# Editing a nanobody against a plasmid maintenance system killer

The target, a plasmid maintenance system killer protein from the Parcubacteria group: MREIRSAHFKRSYKKFAREIRVAFVKQMRFLLADMRHPSLRAKKYDETHGIWQARVTNNVRFYFTIEDDTYYLIEIEKHTD

The starting nanobody: QVQLQESGGGLVQAGGSLRLSCAASGISSSDYITAWYRQTPGKQRERIAIIFNDGSTNYVDSVKGRFTISRDDAKNTMYLQMNSLIPEDTAVYYCNLRILVGRYMEDFWGRGTQVTVSS

The site spans the target's strand residues R2, I4, R5, Y45, I51, Y63, T65, E67, T70, Y72, I74 and E75, helical A7, H8, R11 and H49, and loop residues S6, D68 and D69.

All structures here are predicted, and every binding outcome is computed from them rather than measured. Numbering is sequential along each chain, with no antibody scheme. Each trial edits the best nanobody so far, called the parent sequence.

## Trial 1: D31Y, I33G, L100V

Would the D31Y, I33G, L100V variant be a stronger or weaker candidate?

Result: Neither; predicted binding is about equal. In CDR1, Y31 gives up hydrogen bonds to the backbone of target A7 and H8, and G33 leaves target E67 and Y72. The binder's Y32 may compensate by engaging target T65, E67 and Y72. In CDR3, V100 still meets target I74. The parent sequence stays.

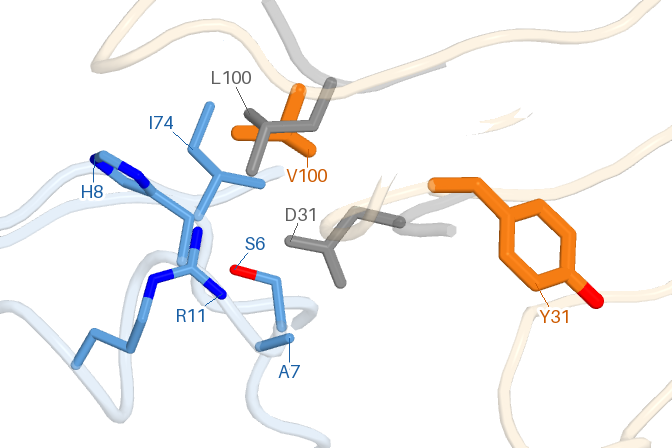
L100V and D31Y near target A7, H8 and I74, with old side chains gray, new ones orange and target residues blue. Dashes in these pictures mark polar contacts in a single prediction; only those that persist from model to model count as bonds in the text.

## Trial 2: D31N, F52Y

Is binding impaired by D31N and F52Y?

Result: Yes, the model has it impaired. Neutral N31 loses aspartate's hydrogen bonds to the target backbone. In CDR2, Y52 keeps target I4 and Y72 but loses E67 and T70, perhaps because its hydroxyl fits poorly. Neither edit is kept.

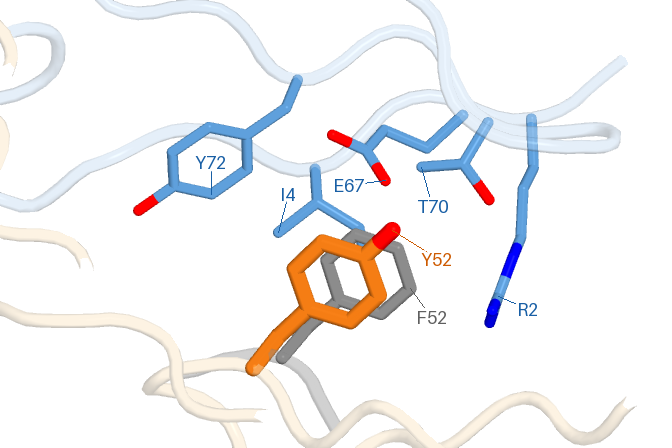
F52Y beside target I4, E67, T70 and Y72.

## Trial 3: N58K, R103A, M105V

Say whether N58K, R103A and M105V raise binding.

Result: They don't; they lower predicted binding. K58 forms a salt bridge with target D69 but approaches the like-charged target R2. A103 gives up arginine's bonds to target Y45 and E77, while V105 adds packing against target H49 and I51. The parent sequence stays.

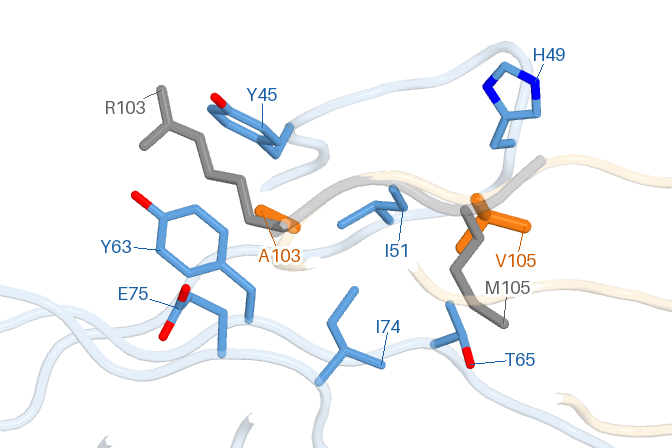
R103A and M105V near target Y45, H49, I51 and Y63.

## Trial 4: T34M, L100F, R103P

Would T34M, L100F and R103P make a stronger or weaker candidate?

Result: Stronger, the prediction suggests. Leucine 100 touched only target I74; phenylalanine also reaches T65 and Y72, plausibly covering more of the strand surface. P103 loses the salt bridge to target E77 but still rests against Y45, Y63 and E75. M34 makes no lasting contact. All three enter the parent sequence.

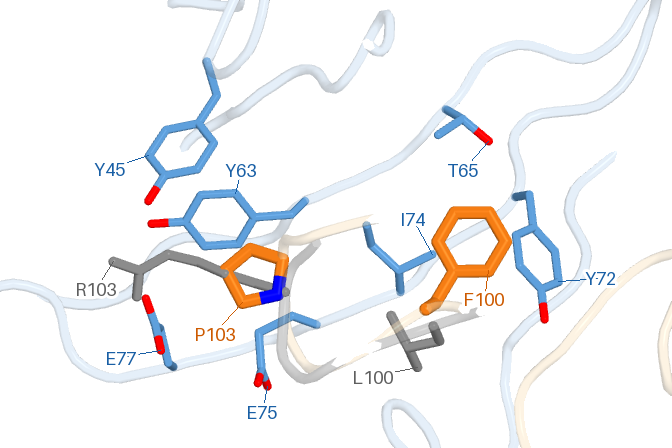
R103P and L100F near target Y45, Y63, Y72 and I74.

## Trial 5: Y104R, M105A

Is binding impaired by Y104R and M105A?

Result: Not at all; predicted binding is enhanced. R104 loses tyrosine's hydrogen bond to target Y45 and only grazes I51. A105 keeps methionine's packing against target H49 and adds a backbone hydrogen bond to it. The binder's R98 turns from target E67 to H49 too, so the smaller side chain may let CDR3 settle closer. Both edits carry forward.

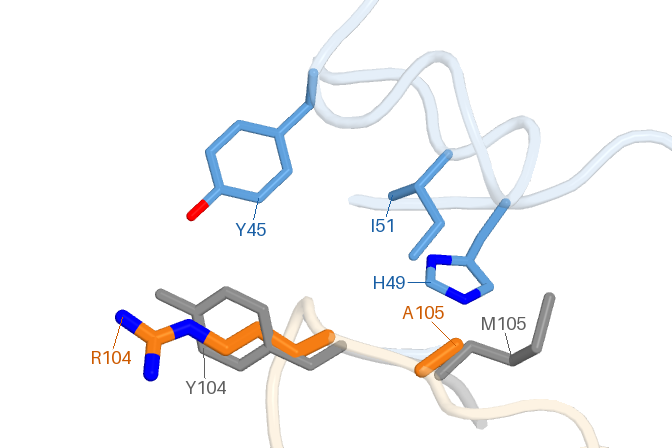
M105A and Y104R near target Y45, H49 and I51.

## Trial 6: F52I, N58K, D107Y

Say whether F52I, N58K and D107Y raise binding.

Result: They don't; computed binding is flat. I52 loses target Y72. K58 trades hydrogen bonds with target R2, E67, D69 and T70 for a D69 salt bridge. Gains may offset this: Y107 leans on target H49, and the binder's D54 pairs with target R2. The parent sequence stays.

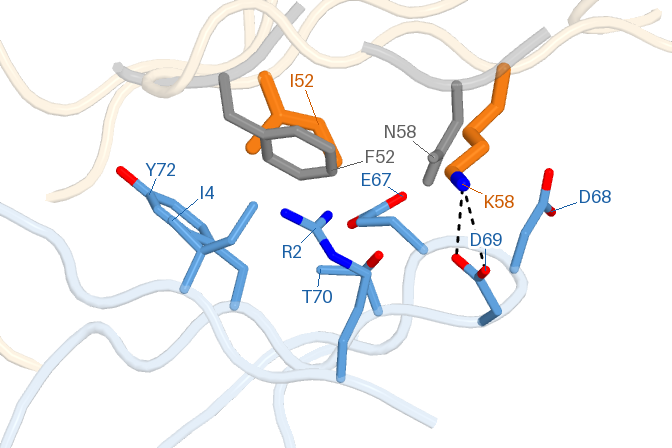
N58K and F52I near target R2, I4, D69 and Y72.

## Trial 7: N53Y, F100Y, A105H

Would the N53Y, F100Y, A105H variant be stronger or weaker?

Result: Far weaker, by prediction. No reliable binding arrangement emerges, so there are no new contacts to explain it. All three edits enlarge residues that sat against the target, at R5, Y72 or H49, so crowding is possible. None is kept.

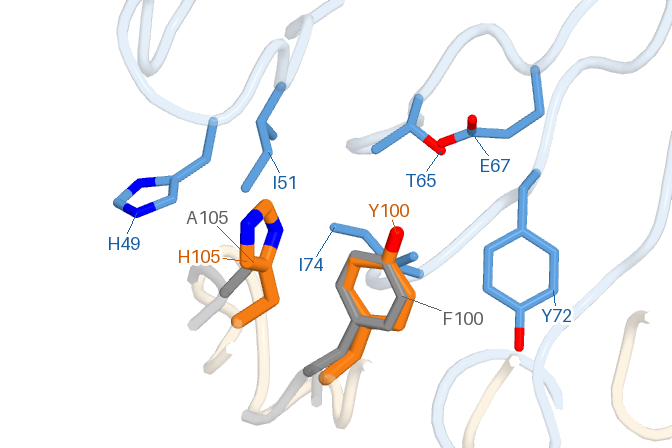
F100Y and A105H near target H49, T65, Y72 and I74.

## Trial 8: G102Q, D107G

Is binding impaired by G102Q and D107G?

Result: Yes, severely in the model. Q102 presses against target H8, I74 and E75, which glycine only brushed, and G107 loses a faint touch on target H49. The binder's R98 swings from target H49 back to E67. These changes hardly explain so large a drop. Both edits are discarded.

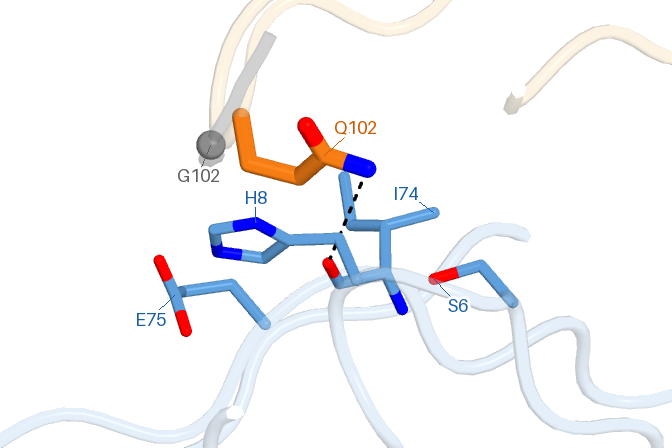
G102Q beside target H8, I74 and E75.

## Trial 9: F100N, P103E

Say whether F100N and P103E raise binding.

Result: They don't; they sharply lower predicted binding. The model cannot place this variant with confidence. Asparagine removes the ring that covered target Y72 and I74, and glutamate may be repelled by target E75 and E77. The parent sequence stays.

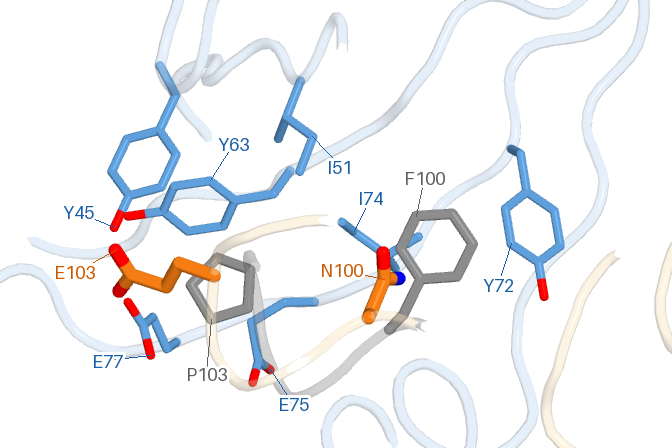
P103E and F100N laid onto the parent's pose, near target Y72, I74, E75 and E77.

## Trial 10: P103A, A105L

Would P103A and A105L make a stronger or weaker candidate?

Result: Weaker, the prediction suggests. A103 keeps target Y63 and E75 but loses Y45. L105 reaches target I51 as well as H49, while the binder's R98 leaves target H49 for E67. As with valine in trial 3, extra packing from position 105 accompanies a setback. Neither edit is kept.

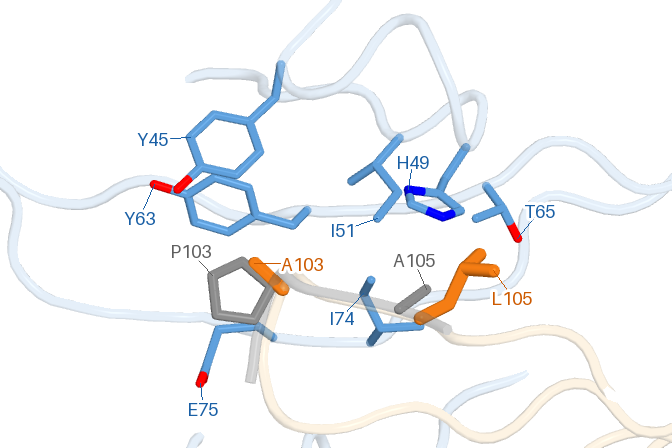
P103A and A105L near target Y45, H49, I51 and Y63.

## Trial 11: F52I, D54A, G102W

Is binding impaired by F52I, D54A and G102W?

Result: No, predicted binding is preserved. I52 retains phenylalanine's partners, while A54 lets go of target I4. W102 spreads across target H8, Y45, Y63, I74 and E75 and hydrogen-bonds to E77. Lost hydrogen bonds to target R2 may cancel that gain. The parent sequence stays.

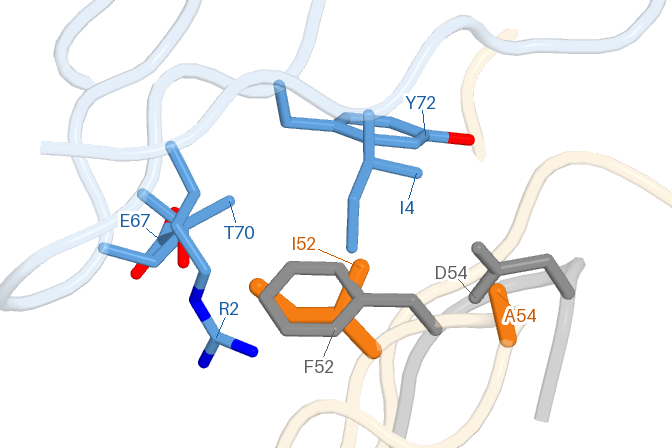
F52I and D54A near target R2, I4, T70 and Y72.

## Trial 12: I33V, I50L, F100I

Say whether I33V, I50L and F100I raise binding.

Result: They don't; they lower computed binding. V33 and L50 keep their contacts with target Y72 and E67, respectively. I100 holds only target I74, losing T65 and Y72, which makes the missing ring the likeliest cause. None is kept.

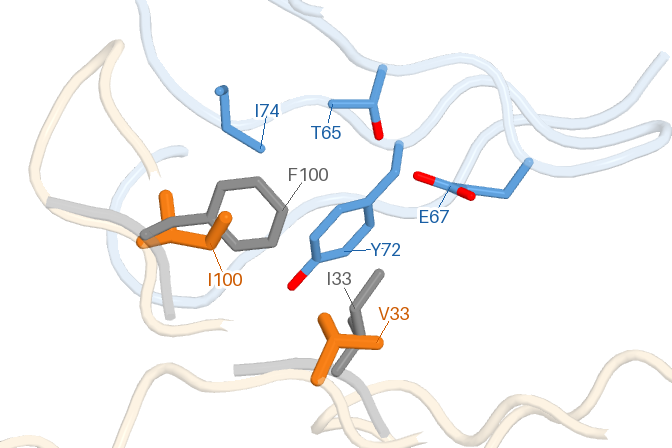
F100I and I33V near target T65, Y72 and I74.

## Trial 13: N53W, R98F, G102R

Would the N53W, R98F, G102R variant be stronger or weaker?

Result: Much weaker, by prediction. W53 and F98 replace hydrogen bonds to the backbone of target R5 and H49 with packing, and R102 forms salt bridges with target E77 and D81. The nanobody shifts, perhaps to accommodate the bulk, and its framework R47 loses target D68. The parent sequence stays.

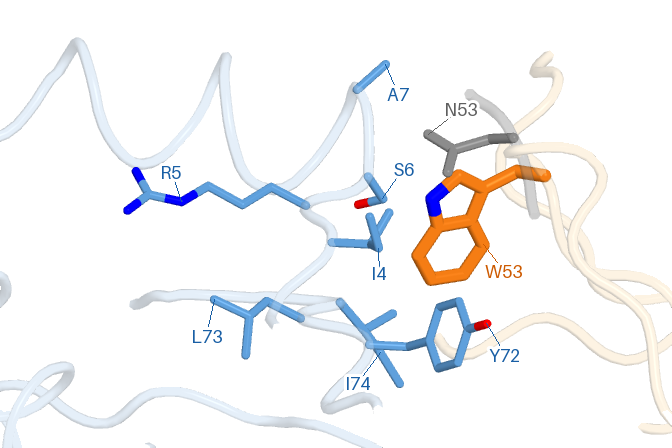
N53W beside target I4, R5, S6 and Y72.

## Trial 14: S56D, F100W, G102R

Is binding impaired by S56D, F100W and G102R?

Result: Yes, the modelled loss is large. D56 and R102 gain salt bridges with target R2 and E77, respectively. But W100 lies against target I51 and I74, abandoning T65 and Y72, so the larger ring may not fit phenylalanine's place. All three are discarded.

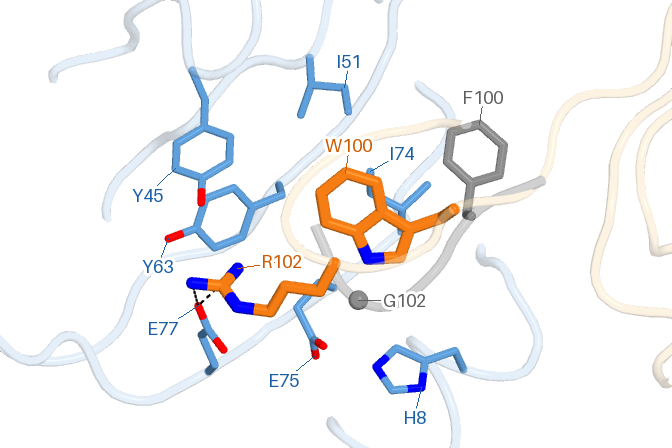
F100W and G102R near target I51, I74 and E77.

## Trial 15: F52V, N58Y, A105P

Say whether F52V, N58Y and A105P raise binding.

Result: They don't; predicted binding falls steeply. No dependable model of the complex results, so causes are guesses. Valine may be too short to span target I4 and Y72, tyrosine may disrupt the hydrogen bonds around target D69, and proline lacks a backbone NH to offer target H49. None is kept.

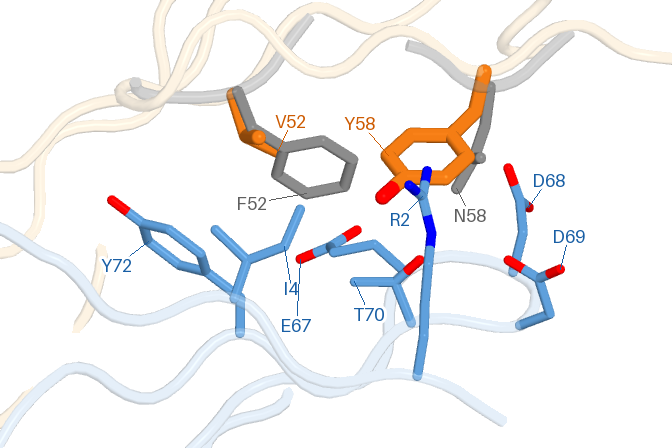
N58Y and F52V laid onto the parent's pose, near target R2, I4, D69 and Y72.

## Trial 16: P103A, E106D, D107E

Would P103A, E106D and D107E make a stronger or weaker candidate?

Result: Stronger, the prediction suggests. A103 again keeps target Y63 and E75 and loses Y45, while both acidic residues still only skim target H49. The binder's R98 returns from target H49 to its E67 salt bridge. These contacts don't explain the gain, but the same changes at 98 and 103 occurred in trial 10, which casts suspicion on A105L there. All three edits carry forward.

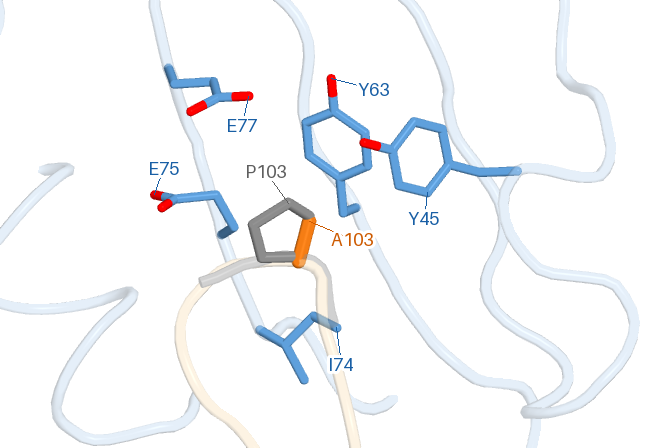
P103A beside target Y45, Y63 and E75.

## Trial 17: D31N, F52R, D54G

Is binding impaired by D31N, F52R and D54G?

Result: Yes, predicted binding is greatly impaired. N31 again loses the hydrogen bonds to target A7 and H8. R52 pairs with target E67 but leaves I4 and T70, and G54 also leaves I4. The nanobody shifts, possibly for want of that nonpolar anchor. The parent sequence stays.

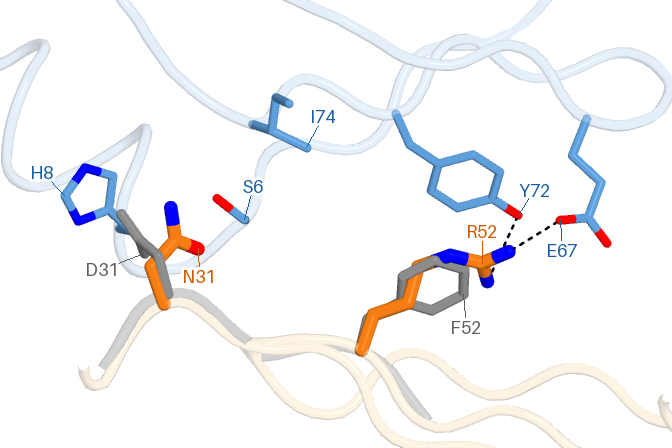
F52R and D31N near target H8, E67 and Y72, with the parent laid onto the new pose.

## What this target wants

The best design comes from trial 16: QVQLQESGGGLVQAGGSLRLSCAASGISSSDYIMAWYRQTPGKQRERIAIIFNDGSTNYVDSVKGRFTISRDDAKNTMYLQMNSLIPEDTAVYYCNLRIFVGARADEFWGRGTQVTVSS

It carries T34M, L100F, R103A, Y104R, M105A, E106D and D107E. Its interface is modelled with confidence, and its predicted binding is far better than the starting nanobody's.

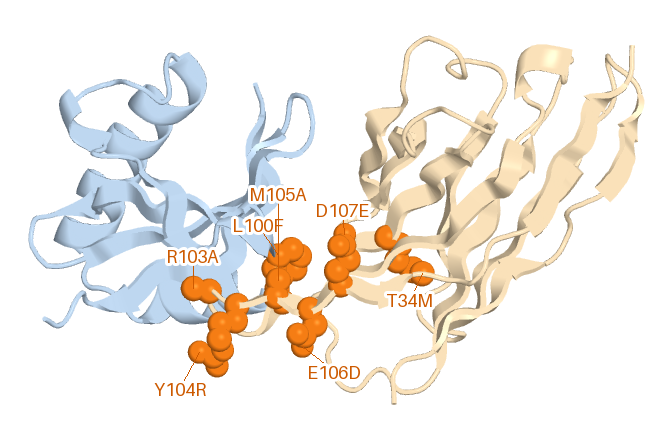
The whole final complex, with the target pale blue, the binder pale orange and side chains that differ from the start as orange spheres.

Because edits came in groups, individual preferences are inferences. The predictions favor two hydrophobic anchors on the binder: phenylalanine at 100, over target T65, Y72 and I74, and phenylalanine or possibly isoleucine at 52, over target I4 and T70. They favor compact CDR3 residues: alanine or proline at 103 against target Y63 and E75, and alanine at 105 against target H49.

Around these, the favored design keeps polar partners. D31 and N53 bond to the target backbone, and N58 bonds to target R2, D69 and T70. R47 pairs with target E67 and D68, and R98 with E67.

The predictions argue against polar or oversized replacements at 100, larger residues at 53 or 105, and glutamine or arginine at 102, although tryptophan there appears tolerated. Above all, they disfavor giving up the anchors' packing for new salt bridges.